# Tuning an antibody Fv against a Bifidobacteriaceae nucleotidyl transferase domain

The target was a polymerase nucleotidyl transferase domain-containing protein from Bifidobacteriaceae, possibly just one domain of it. The site was a helical surface mixing charged side chains with hydrophobic patches.

Target sequence: MANNIASSNSLAIGASELTPIAVKNLCEKTARKLGVDELYLFGSVARNAANRDSDVDFIYKIRNDPNPQSPQSAIEEARKKQELRLALSECLGRKVDLVNKDYVTKPLCDGGDAELQRKAFITAINKQPIYKII

Starting Fv: VH: QVQLQESGPGLVKPSETLSLTCTVSGFLVGDYLWHWVRQAPGKGLEWLGVIDPDRQTGYNTPFTSRLTISVDTSKNQFSLKLSSVTAADTAVYYCARILASAFDHWGQGTLVTVSS VL: EIVLTQSPDFQSVTPKEKVTITCRASQSVGALLHWYQQKPDQSPKLLIKHADELESGIPSRFSGSGSGTDFTLTINSLEAEDAATYYCQQSNLFPLTFGQGTKLEIK

Modelled complex:
Amino acid sequence: MANNIASSNSLAIGASELTPIAVKNLCEKTARKLGVDELYLFGSVARNAANRDSDVDFIYKIRNDPNPQSPQSAIEEARKKQELRLALSECLGRKVDLVNKDYVTKPLCDGGDAELQRKAFITAINKQPIYKII
Amino acid sequence: QVQLQESGPGLVKPSETLSLTCTVSGFLVGDYLWHWVRQAPGKGLEWLGVIDPDRQTGYNTPFTSRLTISVDTSKNQFSLKLSSVTAADTAVYYCARILASAFDHWGQGTLVTVSS
Amino acid sequence: EIVLTQSPDFQSVTPKEKVTITCRASQSVGALLHWYQQKPDQSPKLLIKHADELESGIPSRFSGSGSGTDFTLTINSLEAEDAATYYCQQSNLFPLTFGQGTKLEIK
């Protein structure tokens, strides 16, 4: 689970030192350089309940200048998400999970299975601490 | 250590399909975004396209009708097919990984010559 | 697409001199501009990522600066082994693009 990325960096961090402030210090510069406008930490790290196997969970927003000439805009957005996820994982030596802020903020609508899962997630998010990194 | 290695025929006839494979060691191919870049003799670097872990692809505009990038997780490989080649497609072809938006690992490159 | 224009195209340089290579983007790329070194018959090698972050294992005589549209790669005291072609590359938007290259030779 914990990835040893010490080949060029000694960024592995123990569970007792995996705090919101430590996450901010390790991740903020890299995230900003990747074009992140907003970054929020949630989950076990934000609750100070992380263990050595805990993932690090973020909600993110990347600045987009929409291009109506859409040569493959879906893959470009997927690329930026994956690059952010891997870069933050490298910074922390831990698996990182990302949720796009739009998933959290878009209006609720049809009651399909995907929308029920989204509503449950939003409900859970509203009941826990959120730590603003960016 | 991560190693990327291109393989495939070095000579391809005009109008046929150029086919290359990149073998990846040190990482699971399903976990990263993988790219193809080429360099015509005496020229600069040209990005061709990318495939992501969900097998979505993005191609540079001149290649959208001719280029296919695919992945085979059982062999830990990803591949390039470029159809209807001409002499203009003669180049050294590189496979590469991006991490944090920069190409941090490159294959050795393989020259493909398009000639009768 | 984002065009990257390097200057100069070619430079012949005496060892120990300071070398400056510039890269201008046709539109803002933020900090998503990277520098590569390519020696003859070799693959490109990442030197600087995110405009100014030195890649591990790269000598400290290399540095980068800039943001937005104007970027600079500096070699503060040129060594003979630095004879190569240098490329800038942006990763802000598809298609990913490279500058045309700057070839450095040793006098």

Target residues at the site included Lys29, Lys33, Leu34 and much of the stretch from Ile75 to Glu90. Numbering runs sequentially along each chain, without an antibody scheme. All structures and binding changes here were computed, not measured. Each mutant was built on and compared with the reference, meaning the best design so far.

## 1. Heavy-chain p.Ala100Trp

Ala100 in CDR-H3 made only light contact with target Leu34, Glu83 and Ala87. With tryptophan there, the Fv was predicted to bind far worse. No reliable pose emerged, but the bulky indole probably could not fit where a methyl group had sat.

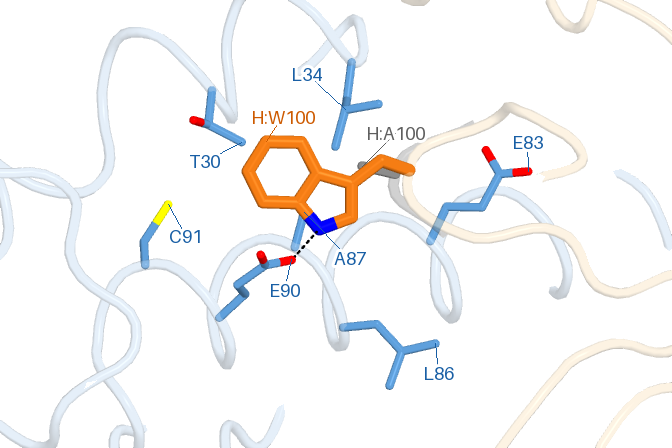
Heavy-chain p.Ala100Trp near target Leu34, Glu83 and Ala87, with the old side chain in gray, the new one in orange and target residues in blue. The close-ups each come from a single predicted structure, whose polar contacts are dashed; some don't hold up in repeat predictions, and the text doesn't count them.

## 2. Heavy-chain p.Ile98His

Ile98, also in CDR-H3, rested against target Glu83. Histidine sharply reduced predicted binding, and the complex could not be placed with confidence. Histidine can hydrogen bond to a carboxylate, but its rigid ring may have been the wrong shape for this space.

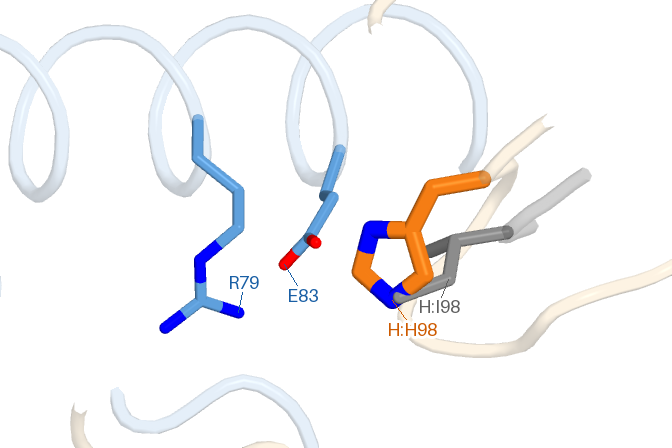
Heavy-chain p.Ile98His beside target Arg79 and Glu83.

## 3. Light-chain p.Asn92Thr

Asn92 in CDR-L3 formed backbone hydrogen bonds with target Arg79 and Lys80. Predicted affinity was much lower with threonine, and there was no dependable structure to inspect. Backbone bonds require a particular loop shape, which asparagine may have supported.

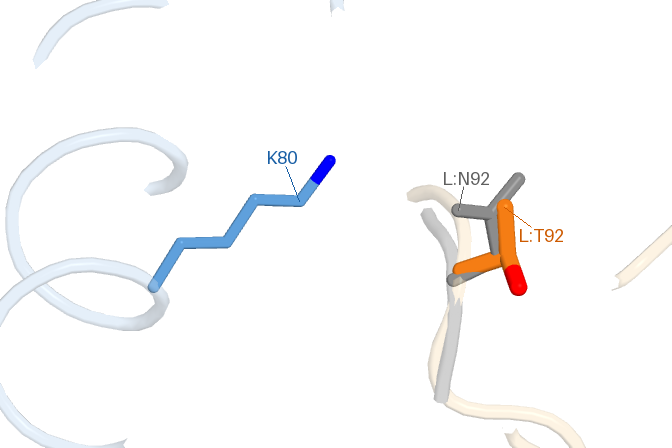
Light-chain p.Asn92Thr next to target Lys80.

## 4. Heavy-chain p.Tyr59Leu + p.Ala100Val

Tyr59 in CDR-H2 grazed target Gln72, while Ala100 lay near target Leu34, Glu83 and Ala87. Together, the mutations were expected to hurt binding. The pose was uncertain. Crowding at position 100 would agree with the tryptophan result, but neither mutation was tested alone, so either could have been responsible.

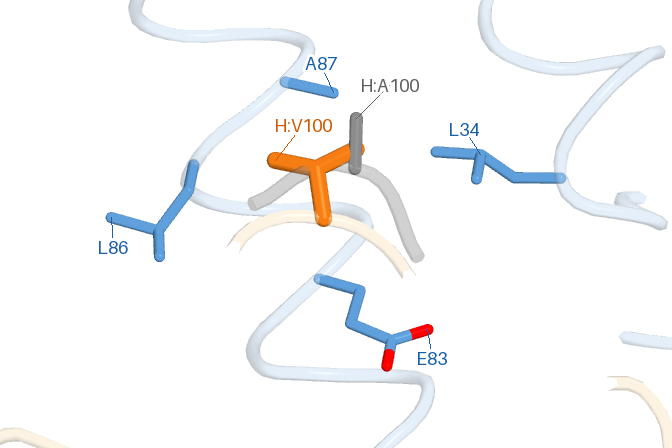
Heavy-chain p.Ala100Val among target Leu34, Glu83, Leu86 and Ala87.

## 5. Heavy-chain p.Gln56Glu

Gln56 in CDR-H2 brushed target Ala74, Ile75 and Ala78. Glutamate was predicted to diminish binding greatly, and its contacts could not be established. The two side chains are similar in shape, so the likely cost was a negative charge beside a nonpolar patch.

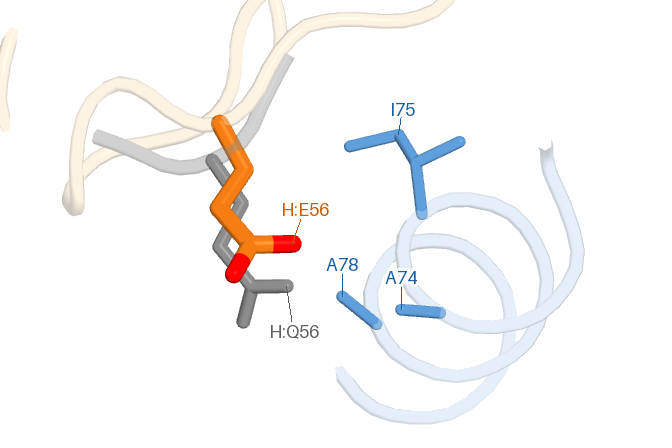
Heavy-chain p.Gln56Glu with target Ala74, Ile75 and Ala78.

## 6. Light-chain p.Leu96Trp

Leu96 in CDR-L3 only just reached target Arg79. The tryptophan mutant had far lower predicted affinity and no trustworthy pose. Both antibody chains contacted that arginine in the reference, so a large ring here might have disturbed several interactions at once.

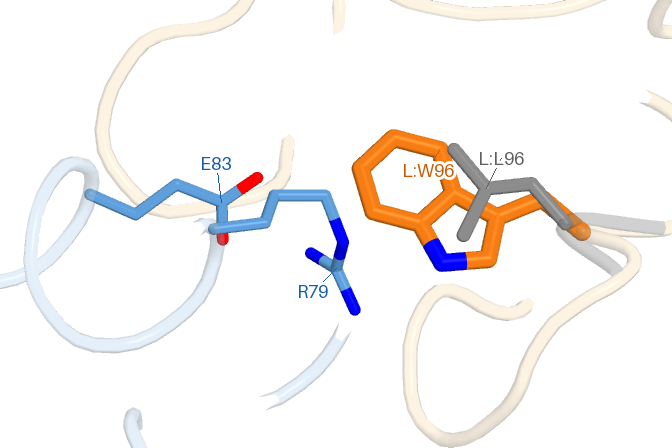
Light-chain p.Leu96Trp near target Arg79 and Glu83.

## 7. Heavy-chain p.Pro53Glu

Pro53 in CDR-H2 lightly touched target Gln82. Predicted binding was reduced with glutamate, leaving the starting Fv as the reference. The bound arrangement was unclear, though losing proline's backbone constraint may have loosened the loop.

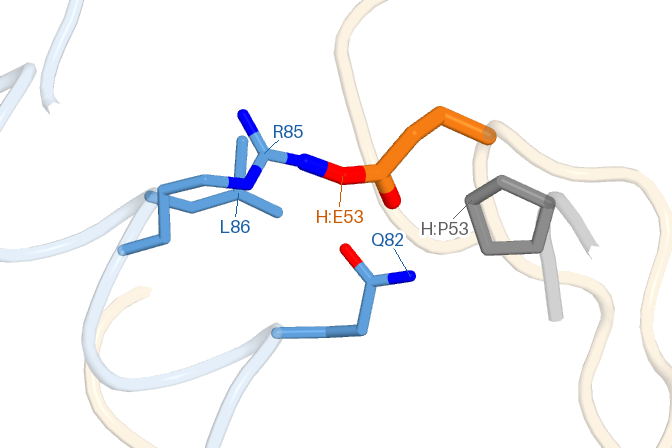
Heavy-chain p.Pro53Glu alongside target Gln82, Arg85 and Leu86.

## 8. Light-chain p.Glu53Asp

Glu53 in CDR-L2 lay against target Lys33 and formed a salt bridge with it. Aspartate was predicted to boost binding, and this mutant became the reference.

Asp53 made salt bridges with both target Lys29 and Lys33, although heavy-chain Asp52 lost its packing against target Ile75. Aspartate carries the same charge on a side chain one methylene shorter, which apparently placed the carboxylate where both lysines could share it.

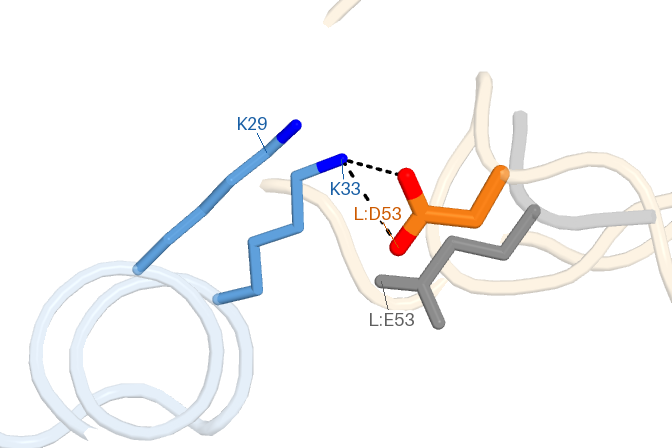
Light-chain p.Glu53Asp with target Lys29 and Lys33.

## 9. Light-chain p.Asn92Lys

In the new reference, Asn92 hydrogen bonded to target Lys80 through both backbone and side chain. Lysine was expected to hurt binding badly, and it gave no credible pose. Repulsion from target Arg79 and Lys80 may have contributed, but neutral threonine had also fared poorly, suggesting that asparagine's own geometry mattered.

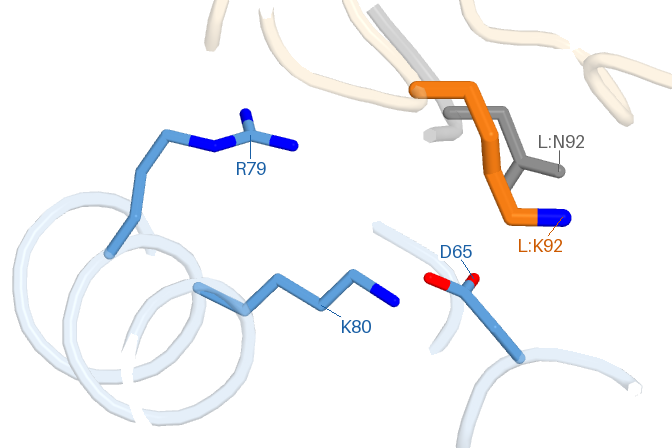
Light-chain p.Asn92Lys near target Asp65, Arg79 and Lys80.

## 10. Heavy-chain p.Ser101Arg

Ser101 in CDR-H3 made glancing contact with target Leu34 and Glu83. Predicted affinity fell steeply with arginine, and the interface could not be modelled reliably. A nearby glutamate offers a salt bridge only if the partner fits, and arginine was probably too large.

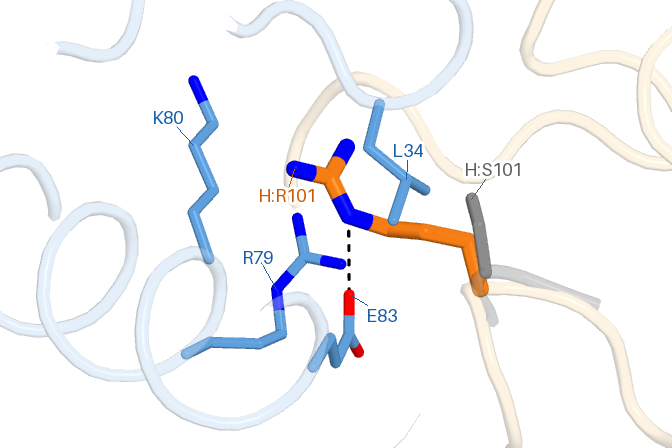
Heavy-chain p.Ser101Arg among target Leu34, Arg79, Lys80 and Glu83.

## 11. Heavy-chain p.Ser101Gly

This mutation removed the side chain of the same serine, next to target Leu34 and Glu83. The mutant was predicted to bind far worse, again without a settled pose. Small size alone was evidently insufficient: glycine may have made the loop too flexible or removed a useful hydroxyl.

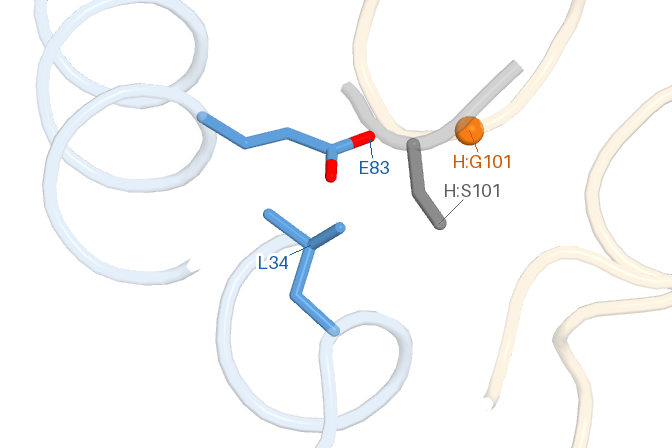
Heavy-chain p.Ser101Gly beside target Leu34 and Glu83.

## 12. Heavy-chain p.Pro53Tyr

Tyrosine replaced the CDR-H2 proline that skimmed target Gln82. Predicted binding was reduced. The tyrosine still made only marginal contact with that glutamine, and light-chain Asp53 lost its salt bridge to target Lys29. As with glutamate, removing proline may have altered the loop, though the contacts did not explain the change in the other chain.

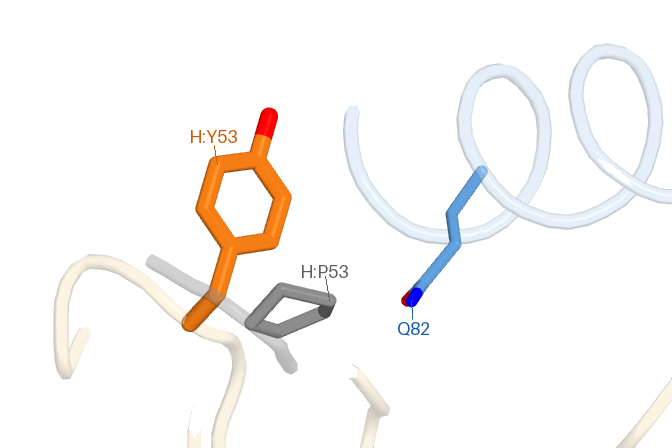
Heavy-chain p.Pro53Tyr next to target Gln82.

## 13. Light-chain p.Phe94Leu

Phe94 in CDR-L3 packed against target Ile75, Glu76 and Arg79, with a backbone hydrogen bond to Glu76. Leucine improved predicted binding and joined light-chain Asp53 in the reference.

Leu94 kept the hydrogen bond and the packing with target Glu76 and Arg79, but no longer leaned on Ile75. The contacts alone did not explain the gain; perhaps a smaller hydrophobic side chain sat more comfortably against the helix.

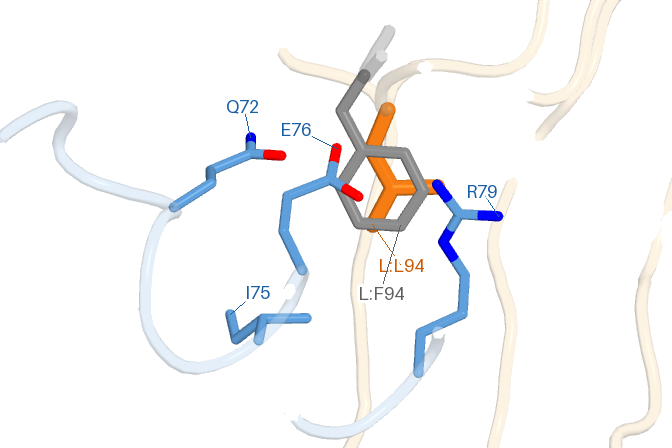
Light-chain p.Phe94Leu with target Gln72, Ile75, Glu76 and Arg79.

## 14. Heavy-chain p.Ser101Val

Ser101 still sat just within reach of target Leu34 and Glu83. Valine lowered predicted affinity, even though it packed against that leucine. Taken with arginine and glycine, this suggested that the position suited a small polar side chain, and that added hydrophobic contact could not make up for losing it.

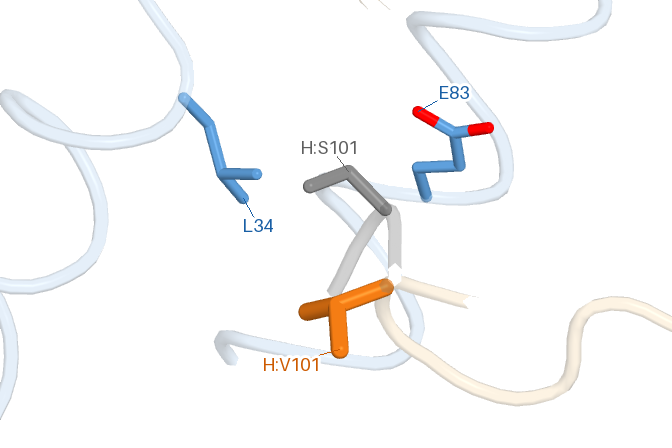
Heavy-chain p.Ser101Val near target Leu34 and Glu83.

## 15. Heavy-chain p.Tyr32Ser

Tyr32 in CDR-H1 lay against target Leu86 and hydrogen bonded to the backbone of target Ala6. Serine was predicted to diminish binding. The hydrogen bond disappeared, and only faint contact with the leucine remained. Serine kept a hydroxyl but presumably lacked the reach and surface of the aromatic ring.

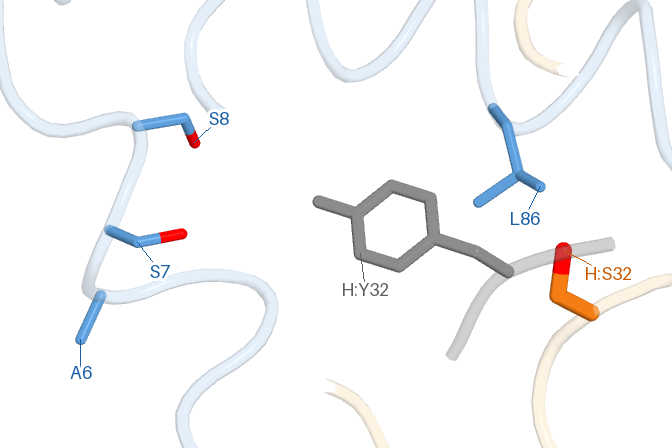
Heavy-chain p.Tyr32Ser with target Ala6, Ser7, Ser8 and Leu86.

## 16. Heavy-chain p.Ile98Ser + light-chain p.Leu93Met

Heavy-chain Ile98 packed against target Glu83, and light-chain Leu93 in CDR-L3 against target Asp65. The pair was expected to help binding, and both mutations were kept.

Heavy-chain Ser98 now hydrogen bonded to target Glu83. Heavy-chain Ala100 and Ser101 gained backbone hydrogen bonds to the same glutamate, and Ser101 also packed against it. Light-chain Met93 merely brushed target Glu76 and Arg79, while light-chain Asn92 lost a backbone hydrogen bond to that arginine. Serine, smaller than isoleucine or histidine, may have let CDR-H3 close around the carboxylate, but neither mutation was isolated, so the gain belongs to the pair.

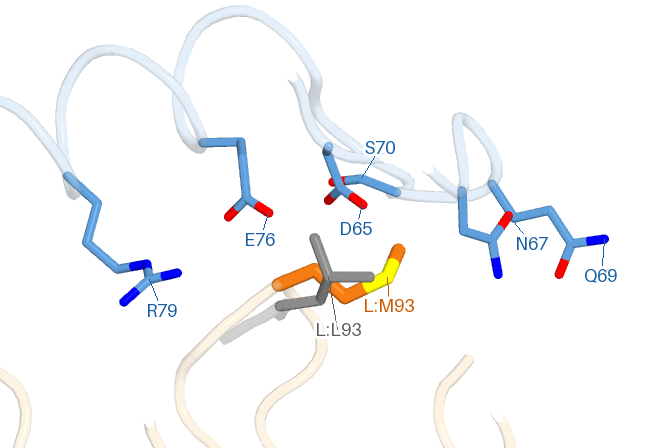
Light-chain p.Leu93Met near target Asp65, Glu76 and Arg79.

## The final design and what the predictions favor

Mutant 16 was the best overall and was predicted to bind far better than the start. It carried heavy-chain p.Ile98Ser and light-chain p.Glu53Asp + p.Leu93Met + p.Phe94Leu.

Final Fv: VH: QVQLQESGPGLVKPSETLSLTCTVSGFLVGDYLWHWVRQAPGKGLEWLGVIDPDRQTGYNTPFTSRLTISVDTSKNQFSLKLSSVTAADTAVYYCARSLASAFDHWGQGTLVTVSS VL: EIVLTQSPDFQSVTPKEKVTITCRASQSVGALLHWYQQKPDQSPKLLIKHADDLESGIPSRFSGSGSGTDFTLTINSLEAEDAATYYCQQSNMLPLTFGQGTKLEIK

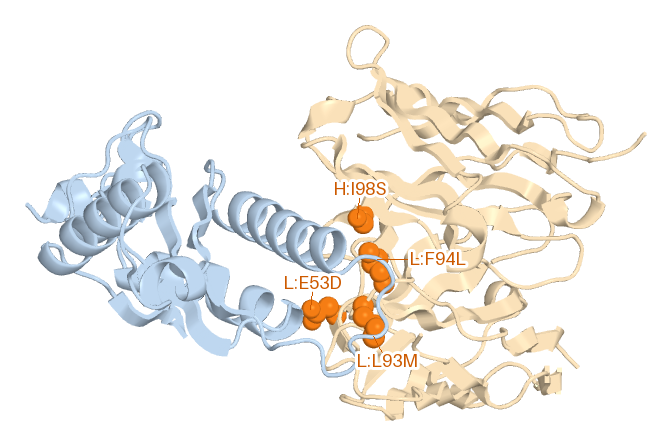
The final complex, with the target in pale blue, the binder in pale orange and side chains that differ from the start as orange spheres.

Around target Glu83, the predictions favor small CDR-H3 residues offering side-chain or backbone hydrogen bonds: heavy-chain Ser98 (tested only alongside light-chain Met93), Ala100 and Ser101. Opposite the target's Lys29 and Lys33 they favor short acidic side chains, with light-chain Asp52 pairing with Lys33 and Asp53 reaching both. Along target Glu76, Arg79 and Lys80, they favor the backbone hydrogen bonds of light-chain Ser91, Asn92 and Leu94, with asparagine retained at 92 and leucine preferred to phenylalanine at 94.

Packing completed the modelled interface: light-chain Leu32 against target Leu34, heavy-chain Leu33 against target Arg79, Gln82 and Glu83, and heavy-chain Leu99 against target Leu86 and Glu90. The predictions also favor keeping heavy-chain Tyr32 and Pro53. They argue against bulky replacements at heavy-chain 98, 100 and 101 or light-chain 96, glycine or valine at heavy-chain 101, and a negative charge at heavy-chain 56. Light contact in a model did not mean that a position had room to spare.